Reading a nanobody interface on a Bacteroidota O-methyltransferase

The starting design is a nanobody modelled against a patch of helices and loops on an O-methyltransferase from Bacteroidota.

Target sequence: MSTLSDVIEKFCLVNSSPSGDVLKAVYRDTWVNVMYPQMVTNELQGRLLSMISMLVKPQRILETGTFTGYGTICLSAGLSADGRITTIEKNAELETRIRRNIELAGLTEKTELLLGDAKEILQQNFSEKILSFDIIYIDADKENYPAYLNLCWPLLKPGGVLMADNVFWGGKMLEENPKPTKETVGVRLFLTDAAALPWQSRTIIPVGDGLFFGIKSIND

Starting nanobody: QVQLVESGGALVQPGGSLRLSCAASGRTSSIYINRWYRQAPGKEREWVAYINVATGDTLYEDSVKGRFTISRDDARNTVYLQMNSLKPEDTAVYYCAAYVVSLTYALTYWGQGTQVTVSS

In silico complex, binder last:
């Protein structure tokens, strides 16, 4: 979903480098064959994610919320030669499709797919991975965004990049919210808590459904 | 070592009011108490109210909006929850919480809780 007008977004995409055959195939397959295909990463946002990855040249990437792997492939664009991406998906029915799309992108040897609830996985399995990730991308259930922030922040290297998708939540975050949902409360608490963290710089980029983008401070 | 201590919980009748308070004890530098949660028997702990320490902006869970007010005394590093028009469904243990951050952690510290019971 996107809050940009279709005219603006199409103009930007026409003037962007092509995403390539793999991403086009994954995007088309998602829209044709997968339930709730609108969950796929926005194409213009995907171009931005890839460019951020190319600038960072990460060794380690963490993604919460794989879906069909489109964002995973985008984030991997700048991955170093021996780099790896860890991606977490709770819907086990997507496993075969994710692995096929990862293989199509040539990323089989670089990708660790973890199936299960991202909050539980991060709580139980990542205690020894403090300051290990160059890029973290939060894109799982919005209700738990504050928990993901708390769990992921220690994992992010100084100077590393943390991003979170859907911070506009279809525009609902931009309204007066007389009746908040679990999702809008989750995103609001995430943004409130994020403002207390020691960033070198942070902003929200109005691409797709709003992209939180922060660079962790190098020094306290 | 940090302890957050809630007080003010009591048994009250429906329609009544209570004021909860929360303060930090022990070594408390850089501790910002900024939110209240509650936990009813057999349920998960749920967020109730938040206050932005820097701006004073507040946020409330829908079922308490208009009835509860969070506030802060910066000089005493104390946070309050004024609860008006109490209902039986407000019965819970109420916890204050602080968000504590550095480059290597982002943690929510919880108080021990204070019992609020709304019953005739």
């Amino acid at each position: 979903m996107s809050t940009l007008s279709d005219v603006i977004e199409k103009f930007c995409l026409v003037n962007s480098s092509p995403s390539g055959d793999v991403l086009k195939a994954v995007y088309r397959d998602t829209w044709v064959n997968v339930m709730y295909p609108q969950m796929v990463t926005n194409e213009l946002q995907g171009r931005l994610l890839s460019m951020i990855s190319m600038l960072v040249k990460p060794q380690r990437i963490l993604e919460t919320g794989t879906f069909t792997g489109y964002g995973t492939i985008c984030l991997s664009a700048g991955l170093s030669a021996d780099g790896r991406i860890t991606t977490i998906e709770k819907n086990a029915e997507l496993e075969t499709r994710i692995r096929r799309n990862i293989e199509l992108a040539g990323l089989t040897e670089k990708t660790e797919l973890l199936l299960g609830d991202a909050k539980e996985i991060l709580q139980q399995n990542f205690s020894e991975k403090i300051l290990s990730f160059d890029i973290i991308y939060i894109d799982a259930d919005k209700e738990n965004y504050p928990a993901y922030l708390n769990l992921c922040w220690p994992l992010l290297k100084p100077g590393g990049v943390l991003m979170a998708d859907n911070v506009f939540w279809g525009g609902k975050m931009l309204e007066e919210n007389p009746k908040p949902t679990k999702e809008t409360v989750g995103v609001r608490l995430f943004l409130t808590d994020a403002a207390a963290l020691p960033w070198q710089s942070r902003t929200i980029i109005p691409v797709g459904d709003g992209l939180f983008f922060g660079i962790k401070s190098i020094n306290d | 070592q940090v302890q957050l201590v809630e007080s003010g919980g009591a048994l009250v009748q429906p329609g009544g009011s209570l004021r909860l308070s929360c303060a930090a004890s022990g070594r408390t530098s850089s501790i910002y108490i900024n939110r209240w949660y509650r936990q009813a028997p057999g349920k998960e702990r749920e967020w109730v109210a938040y206050i932005n320490v820097a701006t004073g902006d507040t946020l409330y869970e829908d079922s308490v909006k208009g009835r509860f007010t969070i506030s802060r005394d910066d000089a005493r590093n104390t946070v309050y929850l004024q609860m008006n028009s109490l209902k039986p469904e407000d019965t819970a243990v109420y916890y204050c919480a602080a968000y504590v951050v550095s480059l290597t952690y982002a943690l929510t510290y919880w108080g021990q809780g204070t019992q609020v019971t709304v019953s005739s």

All the structures and binding outcomes here come from computation, and none has been measured. Residues are numbered sequentially along each chain, not by an antibody scheme.

Of the three binding loops, CDR3 makes the most contact. Its Tyr99 lies against target Asn150, Asp193 and Ala196, its Val101 against target Leu197, and its Ala106 against target Asn150 and Trp153. Binder Ser102 and Leu103 add backbone hydrogen bonds. In CDR1, Arg35 forms a salt bridge with target Asp193, while Tyr50 and Leu59 of CDR2 rest along the same helix. From the framework, Trp47 and Asp62 meet target Val185 and Pro180.

Every substitution is in the nanobody, and each mutant is compared with the parent sequence, meaning the best design up to that point.

Q: What happens when CDR3 takes Val101Ile and Tyr105Asp?

A: The modelled interface deteriorates. Val101 rests on target Leu197, and Tyr105 only grazes target Trp153 and Pro154. The mutant cannot be placed reliably, so its contacts are unknown. Either extra bulk at 101 or a charge near nonpolar rings could be responsible.

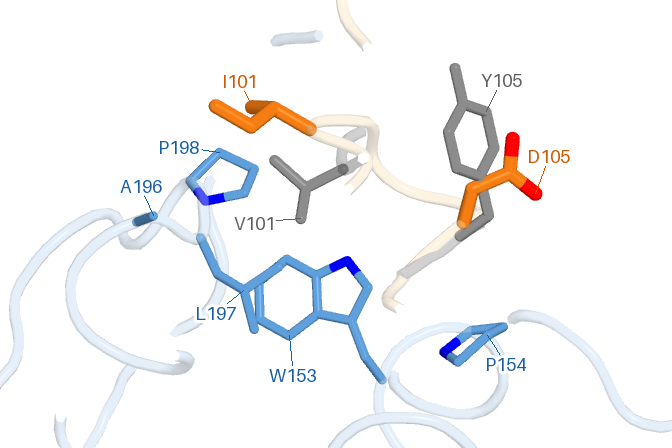
Val101Ile and Tyr105Asp near target Trp153, Pro154 and Leu197, with old side chains gray, new ones orange and target residues blue. The close-ups each come from a single predicted structure, whose polar contacts are dashed; the text follows the consensus of the predictions, so the two can differ.

Q: How do Tyr99Asn and Ala106Trp, in the same loop, fare together?

A: They bring a predicted loss. Tyr99 hydrogen-bonds to target Asn150, and Ala106 fits against that residue and target Trp153. No dependable pose emerges for the mutant. Asparagine may be too short or tryptophan too large, but the pair does not tell us which.

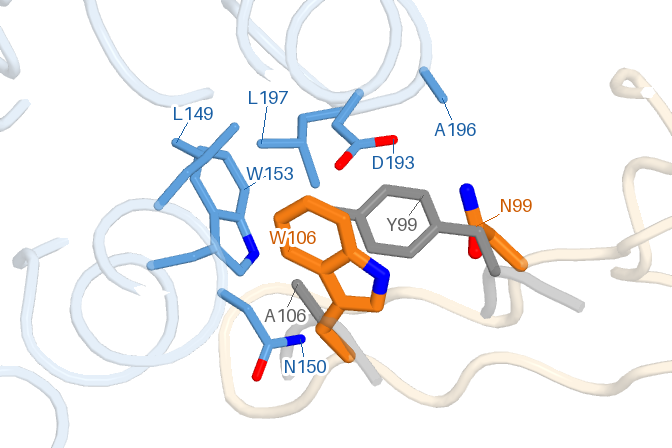
Tyr99Asn and Ala106Trp with target Asn150, Trp153 and Asp193.

Q: Suppose we combine Val101Ala with Ser102Thr?

A: Again the modelled interface deteriorates, and the mutant's position is uncertain. Alanine lacks the branches with which valine can reach target Leu197. Threonine adds a branch beside the backbone that hydrogen-bonds to target Trp153, which might disturb the loop.

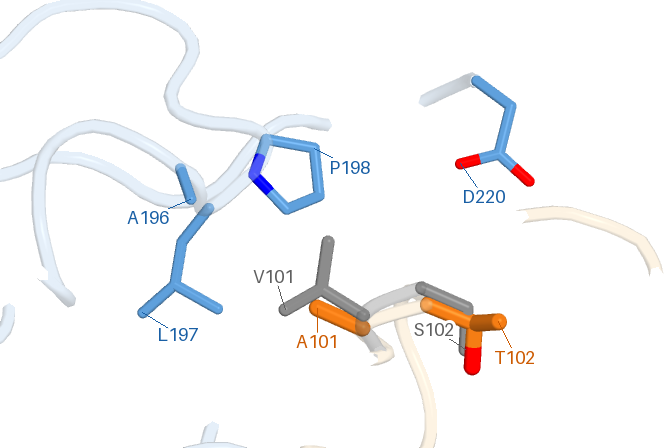
Val101Ala and Ser102Thr near target Leu197, Pro198 and Asp220.

Q: What of Arg35Asp in CDR1 alongside Ser102Trp in CDR3?

A: The result is a predicted loss, with no trustworthy pose. Arg35 pairs with target Asp193, so an aspartate would presumably face a like charge and be repelled. The large ring introduced at 102 may also contribute.

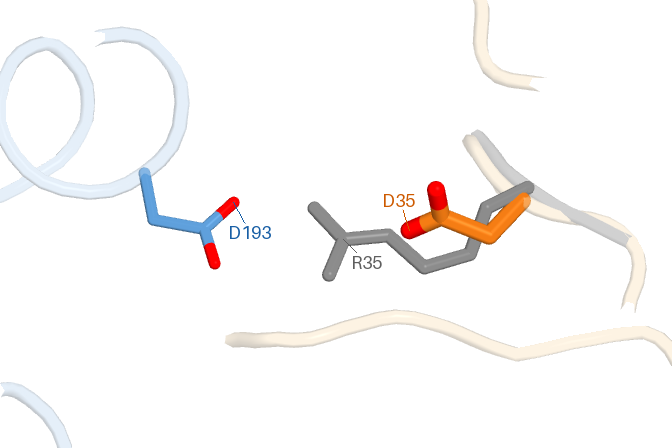
Arg35Asp, laid onto the parent's pose, beside target Asp193.

Q: What does Leu103Lys do on its own in CDR3?

A: The modelled interface deteriorates. Leu103 lies against target Pro198 and the chain's closing stretch, making backbone hydrogen bonds to target Lys216 and Asp220. Lysine could in principle pair with that aspartate, but there is no reliable pose to show it. Giving up leucine's compact nonpolar packing may cost more than the charge returns.

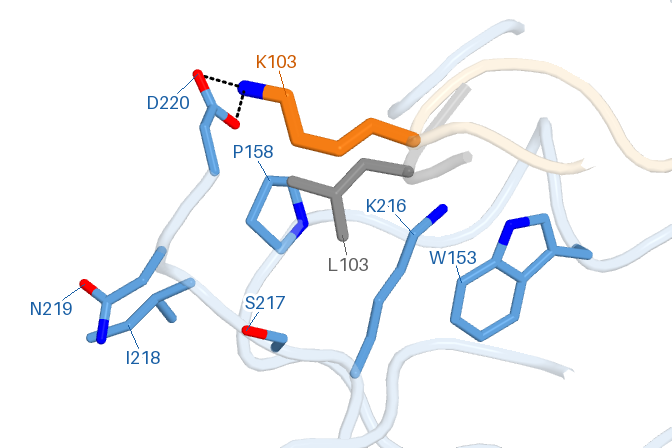
Leu103Lys among target Lys216, Ser217, Asn219 and Asp220.

Q: And Tyr99Thr by itself?

A: This is a predicted loss, so the starting design remains the parent sequence. The mutant has no settled placement, but threonine probably cannot span target Asn150, Asp193 and Ala196 as tyrosine does. Keeping a hydroxyl is apparently not enough.

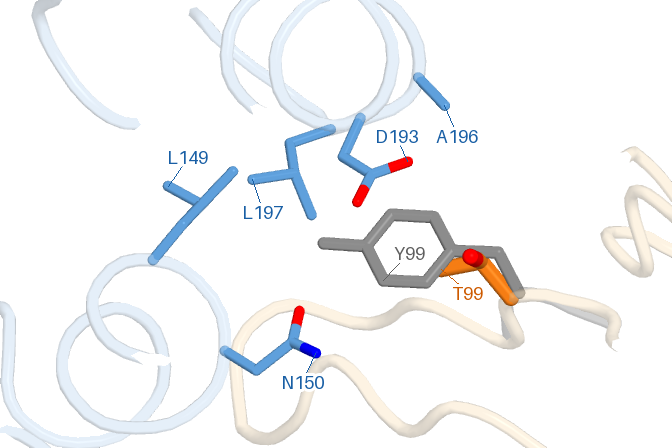
Tyr99Thr with target Asn150, Asp193 and Ala196.

Q: What follows from Tyr32Ile and Arg35Lys, both in CDR1?

A: The modelled interface improves, and both substitutions enter the parent sequence. Tyr32 has no consistent target contact, whereas Ile32 brushes target Ala196. Lys35 keeps the salt bridge to target Asp193 and also leans on target Leu189, which binder Tyr50 releases. Elsewhere, binder Thr104 gains contact with target Leu131. Slimmer side chains may let the nanobody settle better while preserving the charge pair, though neither substitution can be credited alone.

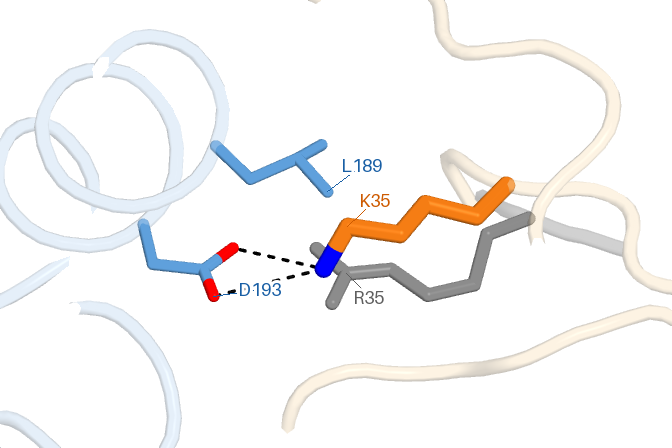
Arg35Lys beside target Leu189 and Asp193.

Q: On this parent, how do Ser102Glu and Thr104Val behave in CDR3?

A: They give a large predicted loss. In the parent, Ser102 bonds through the backbone to target Trp153 and Thr104 touches target Leu131; the mutant has no credible pose. Glutamate might be repelled by nearby target Asp220, while valine keeps threonine's shape but removes its hydroxyl.

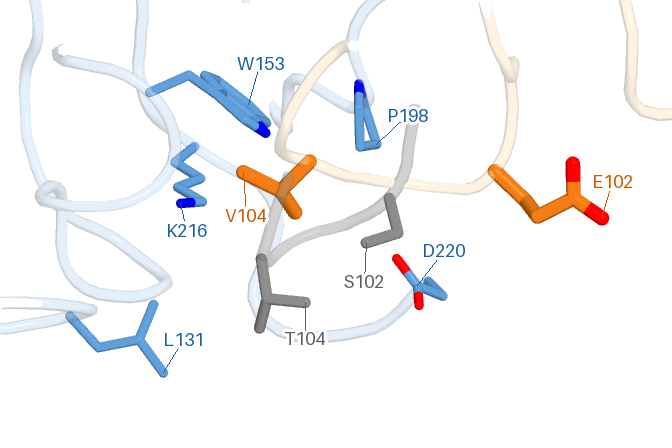
Ser102Glu and Thr104Val, laid onto the parent's pose, with target Leu131, Trp153 and Asp220.

Q: What if the substitutions are Ser102Ile and Tyr105Ile?

A: The modelled interface deteriorates sharply, and the new contacts cannot be read with confidence. Because Tyr105 only skims target Trp153 and Pro154, it is tempting to blame bulk at 102. However, the tyrosine could also help shape its own loop.

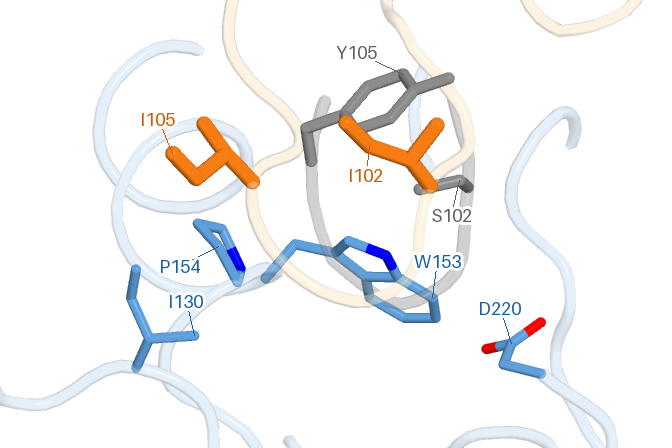
Ser102Ile and Tyr105Ile near target Ile130, Trp153, Pro154 and Asp220.

Q: Where does Leu59Val in CDR2 lead when joined by Tyr99Gly?

A: It leads to a large predicted loss, without a dependable pose. Valine shortens a side chain that rests on target Arg188. Glycine removes the ring that, in this parent, meets target Asn150, Asp193, Ala196 and Leu197, and it may loosen CDR3 too.

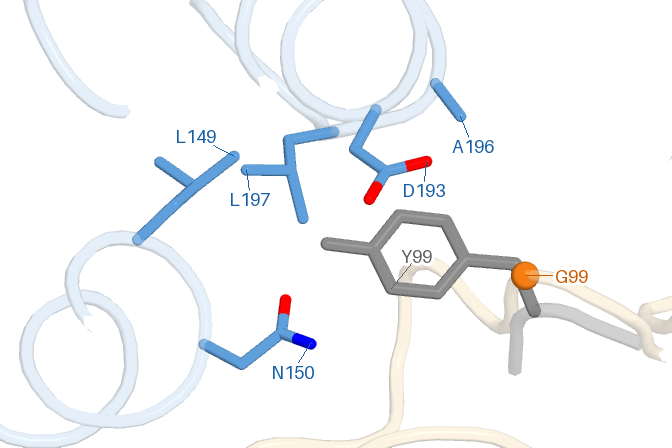
Tyr99Gly, laid onto the parent's pose, with target Asn150, Asp193, Ala196 and Leu197.

Q: How does Tyr99Leu do as a single substitution?

A: The modelled interface deteriorates greatly. Leu99 still touches target Asp193, but it loses the hydrogen bond to target Asn150 and the packing against that residue, Ala196 and Leu197. In this setting, nothing seems to replace tyrosine's reach and polar tip.

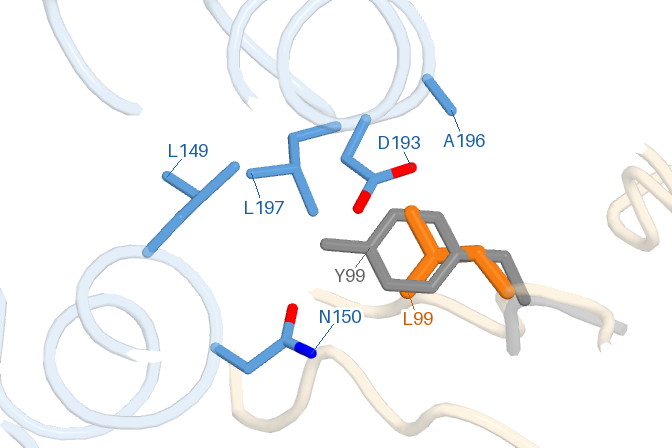
Tyr99Leu among target Asn150, Asp193, Ala196 and Leu197.

Q: What comes of removing one carbon from CDR1 with Ile33Val?

A: It yields a predicted gain and is carried forward. Ile33 makes no lasting contact with the target, and Val33 only just reaches target Ala196. Meanwhile, binder Thr104 picks up target Ile130, and binder Leu103 loses its backbone hydrogen bond to target Asp220. These contacts do not clearly explain the gain; a small shift in how the loops sit is one possibility.

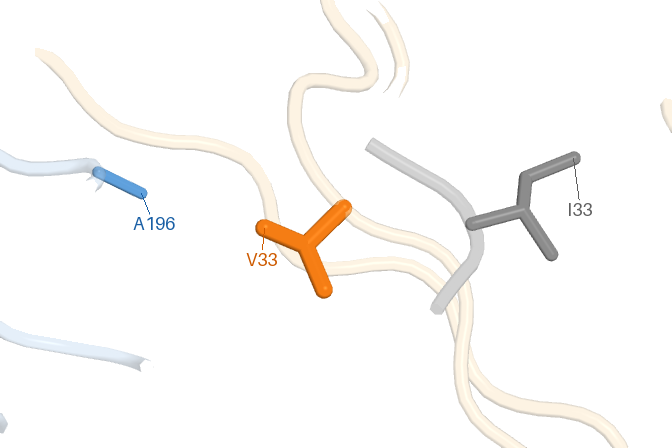
Ile33Val beside target Ala196.

Q: What does a positive charge do in CDR3, introduced by Tyr99Lys?

A: The modelled interface deteriorates. Lys99 keeps a hydrogen bond to target Asn150 and adds a salt bridge to target Asp193, and binder Leu103 regains its backbone bond to target Asp220. Yet the ring's packing is gone. New polar contacts may not repay that, especially as binder Lys35 already pairs with the same aspartate.

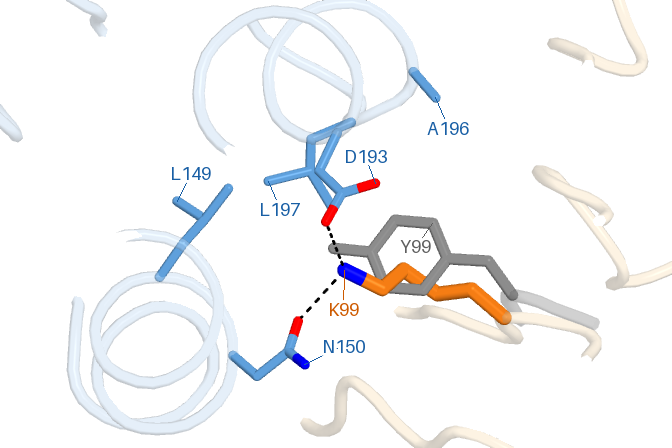
Tyr99Lys with target Asn150, Asp193 and Ala196.

Q: What about Ser102Met, with nothing else altered?

A: The predicted loss is large. The backbone hydrogen bond to target Trp153 survives, and some contacts even appear, including binder Ile32 with target Leu197. Against that, binder Asp62 loses a salt bridge to target Arg188, and binder Leu103 leaves target Asn219. The contacts give no clear cause, but every mutant with a larger residue at 102 fares worse, suggesting that the loop needs a small one.

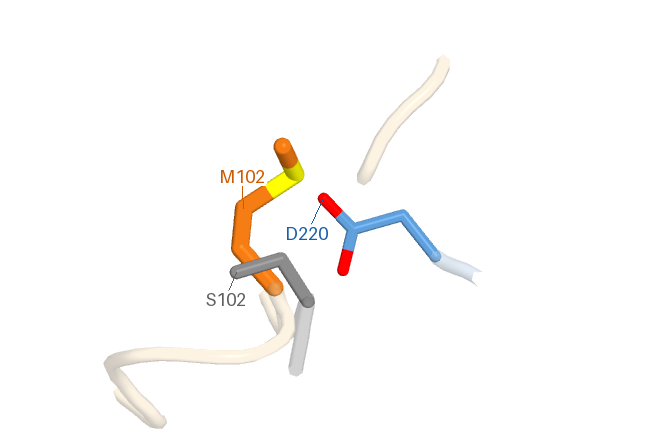
Ser102Met near target Asp220.

Q: How does the neighbouring position respond to Val101Leu?

A: The modelled interface deteriorates severely. Valine's contact with target Leu197 gives way to a complex too uncertain to interpret. Leucine is also nonpolar, so size and branching probably matter here. The earlier isoleucine and alanine mutants agree, though each carries a second substitution.

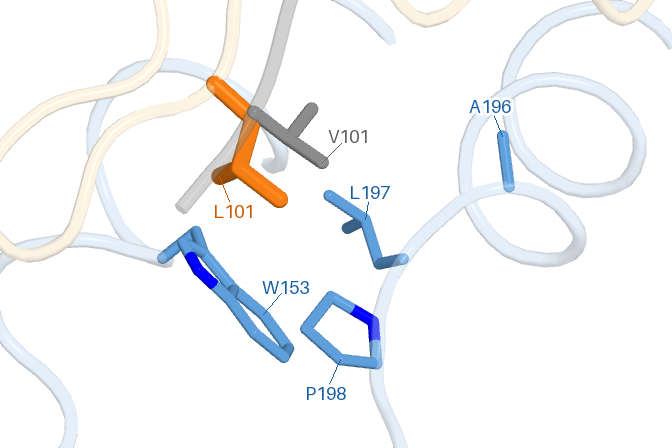
Val101Leu with target Trp153, Leu197 and Pro198.

Q: What happens when Tyr99Leu is paired with Leu103Arg?

A: The modelled interface improves, and both join the parent sequence. Leu99 again touches only target Asp193. Arg103 keeps the backbone hydrogen bond to target Lys216, trades packing on target Lys216, Ser217 and Asn219 for target Leu131 and Pro158, and forms a salt bridge with target Asp220. Binder Ile32 gains target Leu197, binder Val101 gains target Trp153, and binder Thr108 now hydrogen-bonds to target Asn150, although binder Asp62 loses its bridge to target Arg188.

Since Tyr99Leu alone does badly, arginine plausibly drives the gain, its long, flat-ended side chain perhaps fitting where lysine does not. But those comparisons involve different parents, and Leu103Arg is never tried alone, so the two may depend on each other.

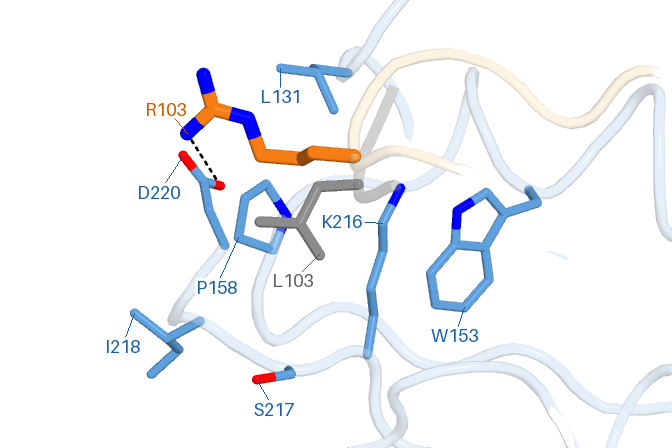
Leu103Arg among target Leu131, Pro158, Lys216 and Asp220.

Q: Turning to CDR2, what is the effect of Asn52Leu?

A: It produces a large predicted loss. Asn52 lightly touches target Ala195 and Ala196, whereas Leu52 sits more fully against the latter. That extra contact does not explain the result. Perhaps this spot suits a smaller, polar side chain.

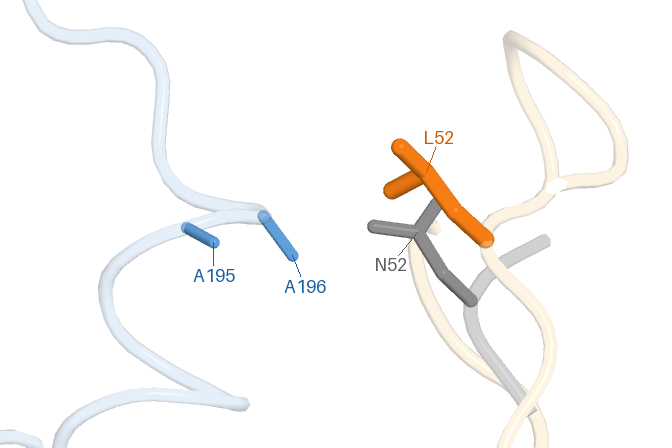
Asn52Leu beside target Ala195 and Ala196.

Q: And if Asn52Leu comes with Ile32Ala in CDR1?

A: The modelled interface deteriorates, though less than with Asn52Leu alone. Leu52 now rests on both target Ala195 and Ala196. Ala32 loses isoleucine's hold on target Leu197 and scarcely reaches target Ala196. The contacts of binder Val101 with target Trp153 and binder Thr108 with target Asn150 also disappear. Alanine may make room for the leucine, but the parent sequence stays ahead.

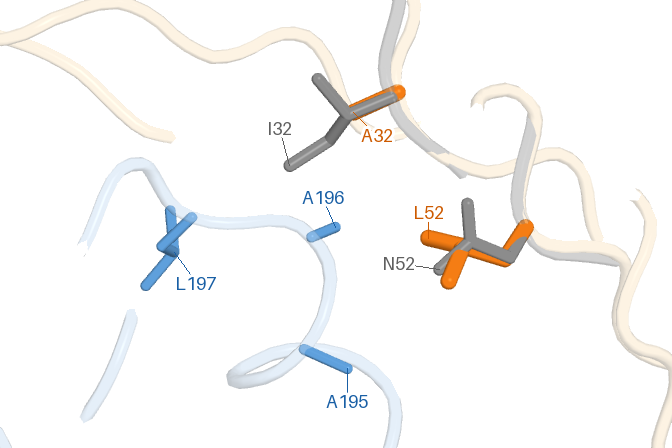
Ile32Ala and Asn52Leu with target Ala195, Ala196 and Leu197.

The best design of the series carries Tyr32Ile, Ile33Val, Arg35Lys, Tyr99Leu and Leu103Arg. It shows a large predicted gain over the start, and its interface is modelled with confidence.

Final nanobody: QVQLVESGGALVQPGGSLRLSCAASGRTSSIIVNKWYRQAPGKEREWVAYINVATGDTLYEDSVKGRFTISRDDARNTVYLQMNSLKPEDTAVYYCAALVVSRTYALTYWGQGTQVTVSS

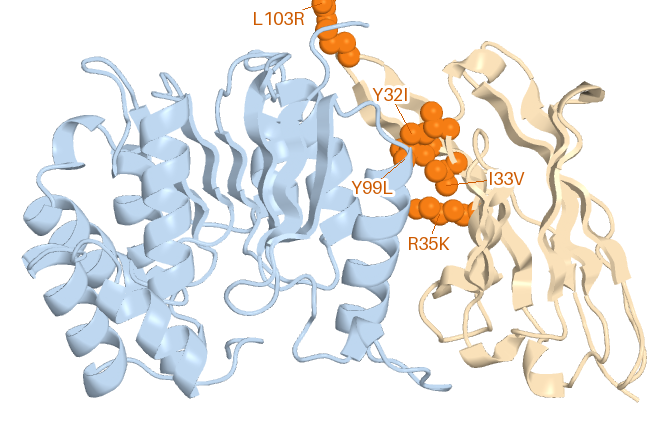
The whole final complex, with the target pale blue, the binder pale orange and side chains that differ from the start as orange spheres.

For this target, the predictions favor positive side chains facing its aspartates: binder Lys35 at target Asp193, and binder Arg103, in company with Leu99, at target Asp220. They favor moderate nonpolar residues around target Ala196 and Leu197, namely binder Ile32, Val33 and Val101. Target Trp153 is met by the binder's small Ser102 and Ala106, and target Ile130 and Leu131 by binder Thr104. Target Asn150 keeps a hydrogen-bond partner, binder Tyr99 at first and Thr108 in the end. Binder Trp47, Tyr50 and Leu59 cover the target helix from Val185 to Thr192, while framework Glu44 and Lys65 pair with target Lys182 and Glu176.

The predictions argue against enlarging binder position 102, placing leucine at 52 or 101, or replacing Tyr99 without a compensating substitution. Lysine at 103 fares poorly in the one setting tried, and an acid at 35 is suspect, though seen only in a pair. Throughout, they favor side chains that fit with their neighbours over ones that merely add a contact.